A phenylalanine on a strand of Jumonji domain containing 8 (JMJD8, from Neognathae) lay at the center of the site studied here. The starting design, a 77-residue minibinder, paired its second strand with that target strand and surrounded the aromatic ring with side chains from its first and third helices. The target sequence may represent a single domain of the protein.

Target sequence: MEQLNGAVAFGIAGSGSGVPFHWHGPGYSEVIFGRKRWFLYPPDKTPHFHPNETTLAWLHHTYPALPLAERPLECTLRPGEVLYFPDRWWHATLNLDTSVFISTFLG

Starting design: MSEEEEVVELALELILEASDKKEVYFNDDEITVKMTEEELEEFFEENRETPNESFKEFIETVFKAFKRLNEKFKELQ

Predicted structure:
């Protein structure tokens, strides 16, 4: 996964796609169209996931078996809603619809 | 044409127009173009006068989203 510093990313993604768990510097992301679900962990709480597993596969096969204490923070972004991801927080995404989004990375 | 199909076409057109001097990334079914804040502002100025009204409106929506986030961030610093 590529680290982004001082960058803006504009993107489009299909329903059911997403980016598996990773971390980088802080930033924020906004959905312009569609719905994007985020799963987050703080820096000191490494998620249980398989590196070659898509987020959708993780949601179906790994997530249901997680102990309560190992479940992530979750939210679903809709058009006009913004998520701030703090420095070094783990995150994974799942597009619930075809989604269009813009992200900015602070450093 | 459905709203989804129209948005997809407009987003892909934006990526294609921006890709001339910017890197495009493919990850599974996600396509992104990455640029600096300065490059994004230059892109929007260069496309301010596009004859395609739907594309112009889409670009303005994207630029407004960027401006909104950038202003909110400045207030927090």
């Amino acid at each position: 996964m590529e680290q982004l510093n001082g960058a803006v990313a504009f993107g489009i993604a299909g329903s059911g796609s997403g980016v598996p768990f990773h971390w980088h510097g802080p930033g924020y992301s906004e959905v312009i169209f569609g719905r994007k679900r985020w799963f987050l962990y703080p820096p000191d709480k490494t998620p249980h996931f398989h590196p070659n597993e898509t987020t959708l596969a993780w949601l179906h096969h790994t997530y249901p078996a997680l102990p309560l204490a190992e479940r992530p923070l979750e939210c679903t972004l809709r058009p006009g809603e913004v998520l701030y991801f703090p420095d070094r927080w783990w995150h994974a995404t799942l597009n619930l619809d075809t989604s269009v989004f813009i992200s900015t990375f602070l450093g | 044409m459905s709203e989804e199909e129209e948005v997809v076409e407009l987003a892909l057109e934006l990526i294609l127009e921006a890709s001339d001097k910017k890197e495009v990334y493919f990850n599974d079914d996600e396509i992104t173009v990455k640029m600096t804040e300065e490059e994004l502002e230059e892109f929007f100025e260069e496309n301010r006068e596009t004859p395609n009204e739907s594309f112009k409106e889409f670009i303005e929506t994207v630029f407004k989203a960027f401006k909104r986030l950038n202003e909110k961030f400045k207030e927090l610093q």

All structures and outcomes were computational, with each verdict drawn from a predicted complex and none from an experiment.

Binder residues 31, 33 and 35 formed backbone hydrogen bonds with target Ile12, Phe10 and Val8, respectively. Binder helix 1 covered target Phe10, Ile12 and Phe33, while helix 3 ran from target Phe10 toward Tyr28 and Leu106. Each trial modified the best design so far and was compared with it.

Trial 1 introduced p.Val7Ile in binder helix 1, where the valine packed against target Phe33. Computed binding was essentially unchanged, and the valine stayed. Isoleucine met the same ring, suggesting that the extra carbon fitted but added little.

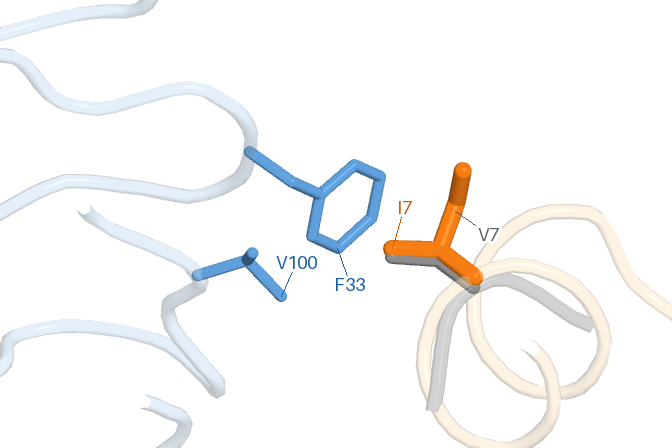
The p.Val7Ile mutation near target Phe33 and Val100, with the old side chain in gray, the new one in orange and target residues in blue. Here and below, any dashes link polar atoms that lie close in one sampled model; the text counts only contacts that most of the models share.

In trial 2, p.Leu40Arg replaced a helix 2 leucine that grazed target Val8 and Ile102. The mutation was computed to be strongly unfavorable and was discarded. No reliable binding pose emerged. A long, charged side chain probably suited neither this nonpolar patch nor the packing of the binder behind it.

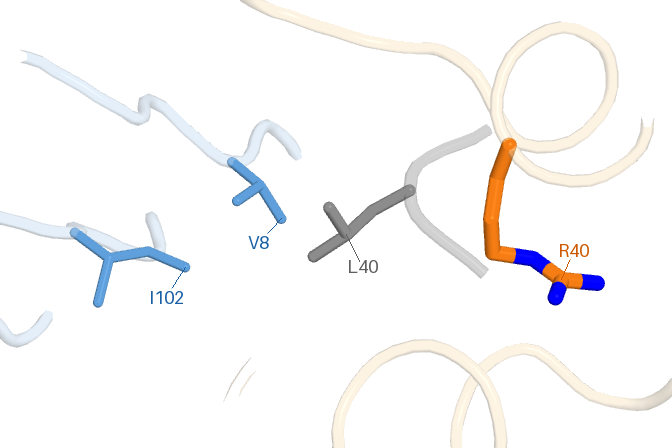
The p.Leu40Arg variant, overlaid on the earlier design's pose, beside target Val8 and Ile102.

Trial 3 combined p.Met35Tyr/p.Val62Trp. Binder Met35 made a backbone hydrogen bond with target Val8, and Val62 in helix 3 rested on target Phe10 and Ile32. Computed binding went down sharply, so neither mutation was kept. Tyr35 preserved the hydrogen bond, while Trp62 touched target Val8, Phe10 and Ile102 but left Ile32. Elsewhere, contacts with target Pro20 and Tyr84 appeared, and binder Glu4 and Val33 stopped packing on target Thr98 and Phe10, respectively. The larger rings may have crowded the center of the interface, although their effects could not be separated.

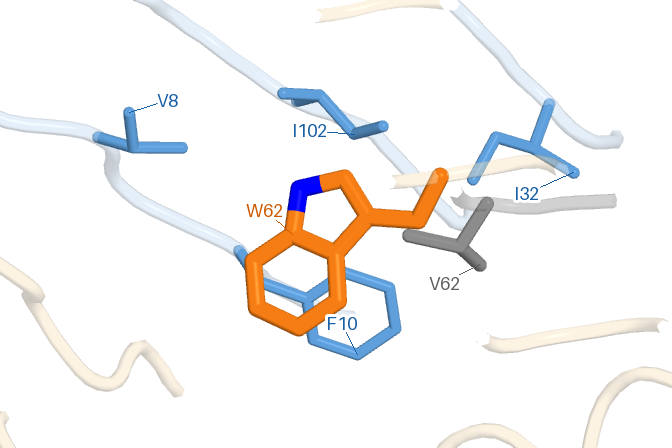
The p.Val62Trp mutation among target Val8, Phe10, Ile32 and Ile102.

Trial 4 tested p.Val33Asn in binder strand 2, where the valine both packed on target Phe10 and hydrogen-bonded to its backbone. This change was expected to hurt severely and was dropped. The variant could not be placed on the target with confidence. Asparagine is polar and forms strands less readily than valine, so it may have destabilized the segment that paired with the target.

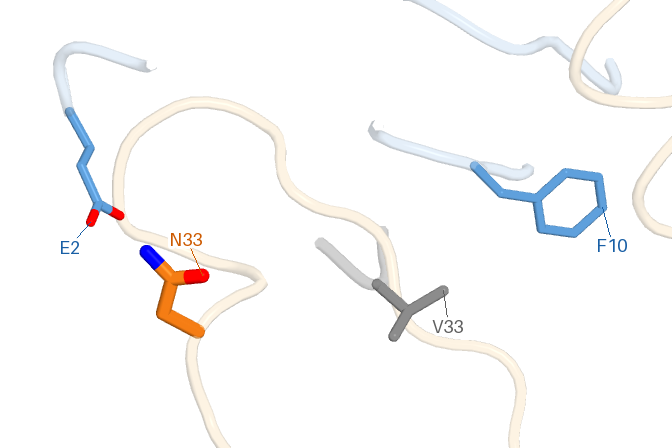
The p.Val33Asn variant, superimposed on the earlier design's pose, near target Glu2 and Phe10.

The neighboring binder residue, Lys34, lay against target Leu4 and Ala9 before p.Lys34Glu reversed its charge in trial 5. Computed binding went up, and the variant became the best design so far. Glutamate kept only the Ala9 contact and formed no salt bridge with the target, so the contacts did not explain the gain.

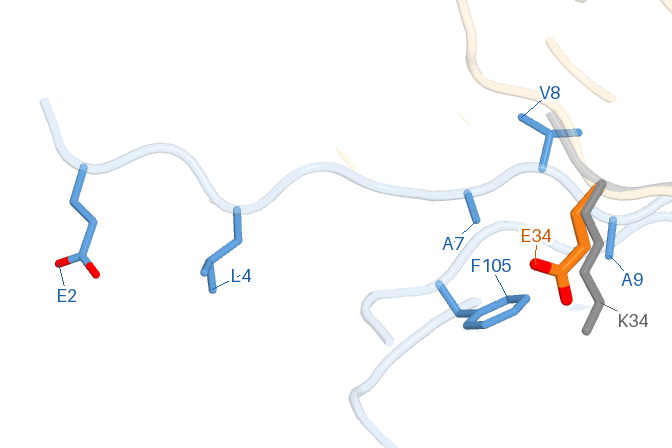
The p.Lys34Glu mutation with target Glu2, Leu4, Ala7, Val8, Ala9 and Phe105.

Trial 6 applied p.Glu37Ile to a helix 2 residue in marginal contact with target Val8. The mutation was computed to be favorable and was carried forward alongside Glu34. Isoleucine brushed target Gly6 and Val8, and binder Leu40 now packed properly against Val8. Helix 2 may have settled closer to the target strand, an effect that need not have depended on the isoleucine's own light contacts.

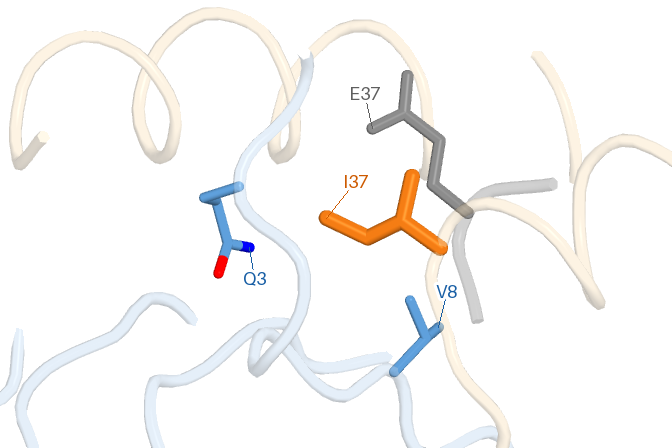
The p.Glu37Ile mutation near target Gln3 and Val8.

In trial 7, p.Glu38Asp shortened a helix 2 side chain that had no stable contact with the target. Computed binding held about level, and Glu38 remained. Aspartate likewise found no steady partner, as would be expected of a solvent-facing position. Binder Val62 regained its contact with target Ile32, to no evident benefit.

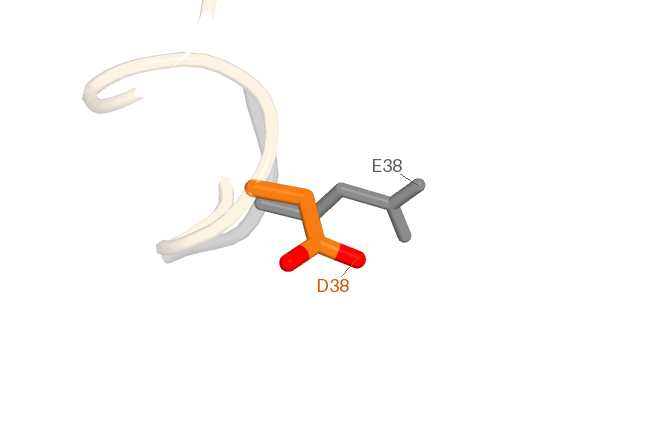
The p.Glu38Asp mutation, with no target residue close enough to be drawn.

Trial 8 made p.Phe73Tyr in binder helix 3, where the phenylalanine packed against target Gly6, Phe105 and Leu106. The substitution was computed to be highly unfavorable and was not retained. Tyrosine touched target Leu4 and Leu106 but no longer Gly6 or Phe105. Binder Phe66 also lost target Thr104, and binder Asp28 lost target Ser17 and Gly18. The added hydroxyl probably lacked room or a polar partner, shifting the ring and the helix that carried it.

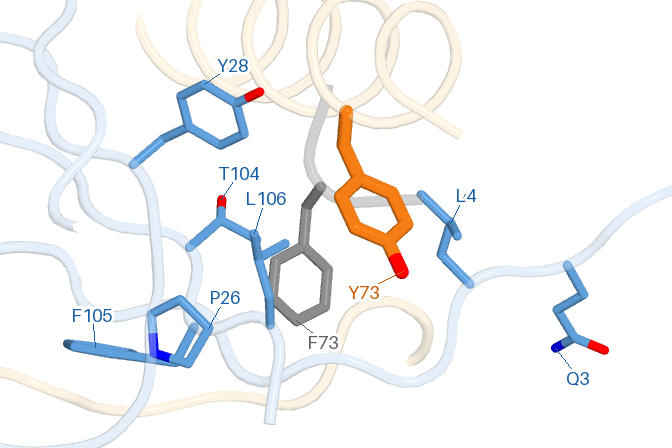
The p.Phe73Tyr mutation amid target Leu4, Tyr28, Thr104, Phe105 and Leu106.

Trial 9 returned to binder strand 2 with p.Ile31Thr, at a residue whose backbone hydrogen-bonded to target Ile12. Computed binding fell steeply, and the isoleucine was kept. The hydrogen bond survived, but in helix 3, binder Phe66, Leu69 and Phe73 lost target Thr104, Ser29 and Gly6, respectively. These distant losses suggested that the isoleucine supported the binder's own packing in a way the smaller, polar threonine could not.

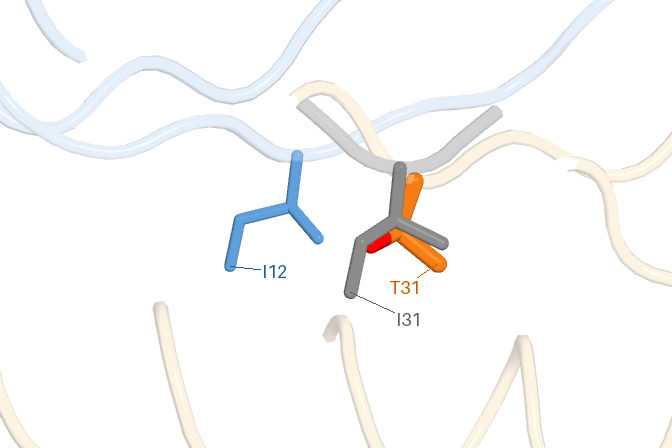
The p.Ile31Thr mutation opposite target Ile12.

Trial 10 paired p.Ala18Leu/p.Phe73Met. Binder Ala18 in helix 1 had no lasting target contact, while Phe73 lay on target Gly6, Phe105 and Leu106. Together the mutations were expected to help, and both entered the best design so far. Leu18 reached target Phe10, and Met73 kept Phe105 and Leu106 while exchanging Gly6 for Tyr28 and Thr104. Binder Ile15, Asn27 and Val62 picked up target Ile12, Val19 and Ile32, respectively, although binder Val33 stopped packing on Phe10. Leucine may have covered the central ring more fully, and flexible, nonpolar methionine may have fitted where tyrosine had not. Neither was tested alone, so the credit belonged to the pair.

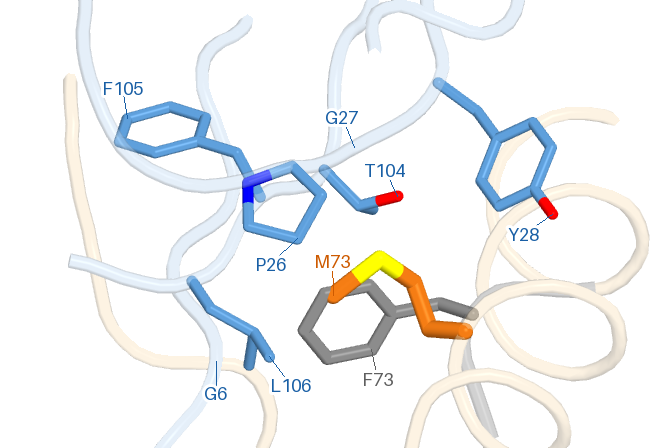
The p.Phe73Met mutation with target Gly6, Tyr28, Thr104, Phe105 and Leu106.

In trial 11, the mutations were p.Asp29Gly/p.Ala65Arg. Binder Asp29, in a loop, shared a backbone hydrogen bond with target Gly14, and Ala65 in helix 3 touched target Ile32. The pair was computed to be roughly neutral and was set aside. Arg65 formed a salt bridge with target Glu30 and packed on Ile102, while Gly29 lost the hydrogen bond and only skimmed the target. Binder Asp28 gained contacts along target Gly18 to Pro20, but binder Ile15, Leu18 and Asn27 lost the ones acquired in trial 10. The gains and losses may have canceled.

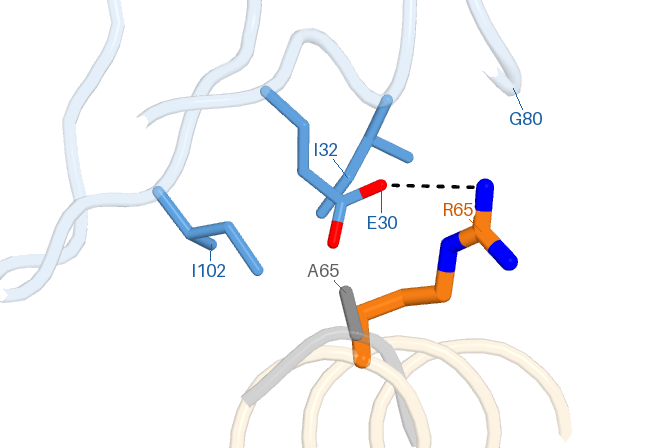
The p.Ala65Arg mutation near target Glu30, Ile32 and Ile102.

Trial 12 examined p.Asp28Gly in the same loop, where the aspartate touched target Ser17 and hydrogen-bonded to the backbone of Gly18. The change was expected neither to help nor to hurt, and Asp28 stayed. Glycine made no persistent contact, implying that these peripheral interactions contributed little, perhaps because water could replace them.

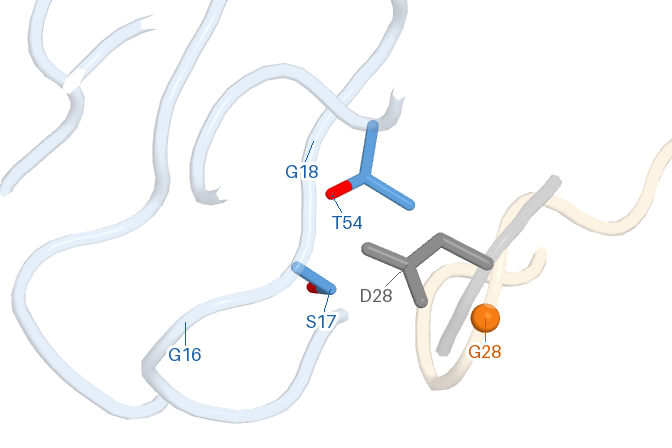
The p.Asp28Gly mutation beside target Gly16, Ser17, Gly18 and Thr54.

Trial 13 introduced p.Glu38Asp/p.Leu40Phe in binder helix 2, where Glu38 had no steady target partner and Leu40 packed on target Val8. Computed binding barely moved, and the pair was not adopted. Asp38 grazed target Gln3, and Phe40 contacted both Val8 and Ile102. The nonpolar patch apparently accepted an aromatic ring, in contrast to the arginine tried earlier.

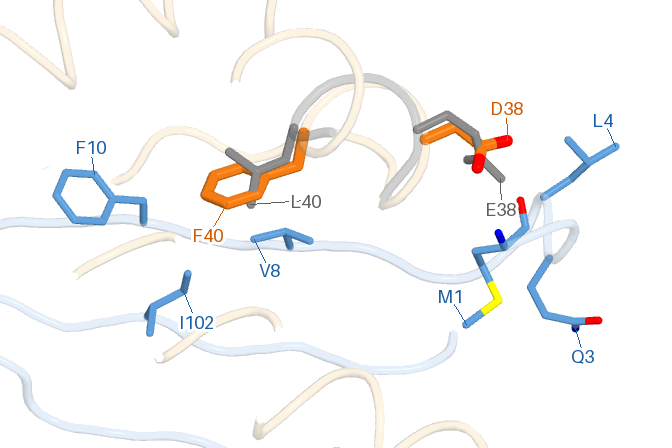
The p.Glu38Asp/p.Leu40Phe mutations with target Gln3, Val8, Phe10 and Ile102.

Trial 14 tested p.Asn27Glu/p.Lys72Leu. Binder Asn27 in strand 1 touched target Val19, and Lys72 in helix 3 lay across target Tyr28 and Val82. The combination was computed to make little difference, leaving the best design so far as it was. Glu27 lost steady contact with the target, and Leu72 retained only Tyr28. The missing contacts were probably minor, and leucine may have substituted adequately for the nonpolar stem of lysine.

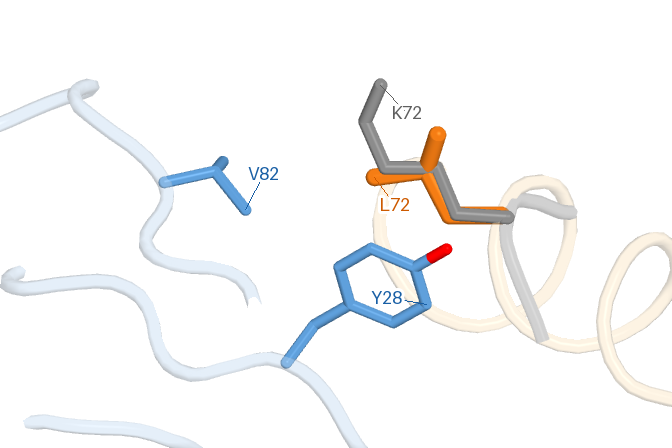
The p.Lys72Leu mutation next to target Tyr28 and Val82.

In trial 15, p.Val7Ile/p.Ile37Asp altered binder Val7, which packed on target Phe33, and Ile37, which by then packed on target Gly6 and Val8. Computed binding remained about the same, and neither mutation was carried forward. Ile7 added target Val100, whereas Asp37 only brushed Val8. Compensation between the two was possible, but the result cautioned against reading trial 6 as a strict need for a hydrophobic residue at position 37.

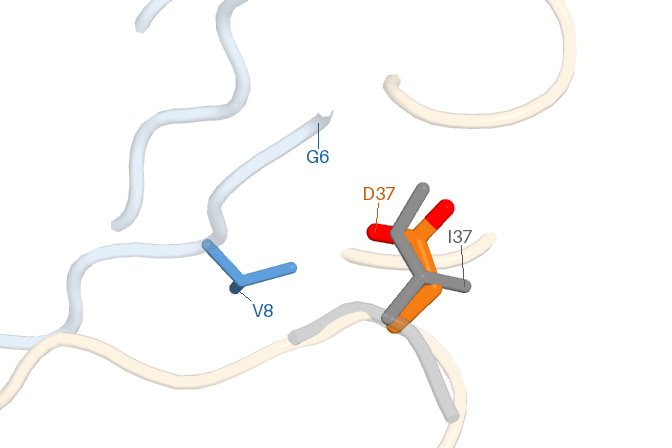
The p.Ile37Asp mutation near target Gly6 and Val8.

Trial 16 applied p.Leu40Phe alone to the binder leucine resting on target Val8. It was computed to be neutral, and Leu40 was retained. Phenylalanine again extended to target Ile102, suggesting that nonpolar character mattered more here than additional bulk.

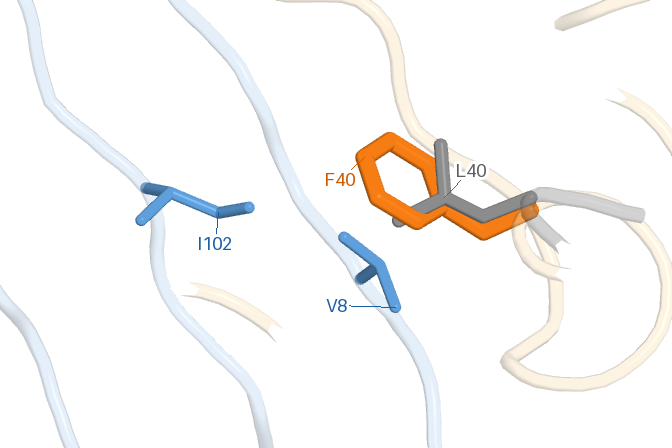
The p.Leu40Phe mutation against target Val8 and Ile102.

The best design overall came from trial 10 and carried p.Ala18Leu/p.Lys34Glu/p.Glu37Ile/p.Phe73Met. Its computed binding was far above that of the starting design, and its interface was predicted with confidence.

Final design: MSEEEEVVELALELILELSDKKEVYFNDDEITVEMTIEELEEFFEENRETPNESFKEFIETVFKAFKRLNEKMKELQ

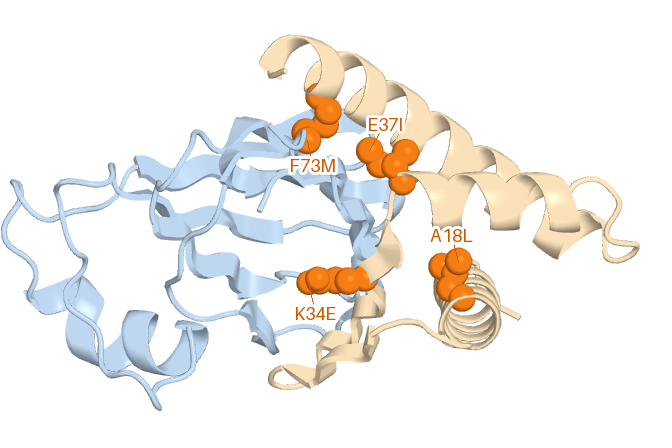
The final complex, with the target in pale blue, the binder in pale orange and side chains that differ from the start as orange spheres.

Overall, the predictions favored a binder that paired a strand with target Val8, Phe10 and Ile12 and enclosed those residues in nonpolar side chains. Binder Ile31 and Val33 were preferred to polar replacements, and Glu34 to lysine. Binder Ala11, Leu14, Ile15, Leu18, Phe58 and Val62 surrounded target Phe10, while position 40 took leucine or phenylalanine against target Val8. Isoleucine improved on glutamate at binder position 37, though aspartate was tolerated in combination. In helix 3, Leu69 and Met73 covered the surface around target Tyr28 and Thr104, with methionine favored together with Leu18. Salt bridges from binder Glu30 to target Lys36 and from binder Arg68 to target Glu30 were present in both the starting and final designs but went untested.

Binder positions 7, 27 to 29, 38, 65 and 72 tolerated the substitutions tried, some only as pairs, and extra contacts there brought no clear computed gain. The predictions argued most strongly against threonine at binder position 31, asparagine at 33, arginine at 40, tyrosine at 73, and the combination of bulky aromatics at 35 and 62.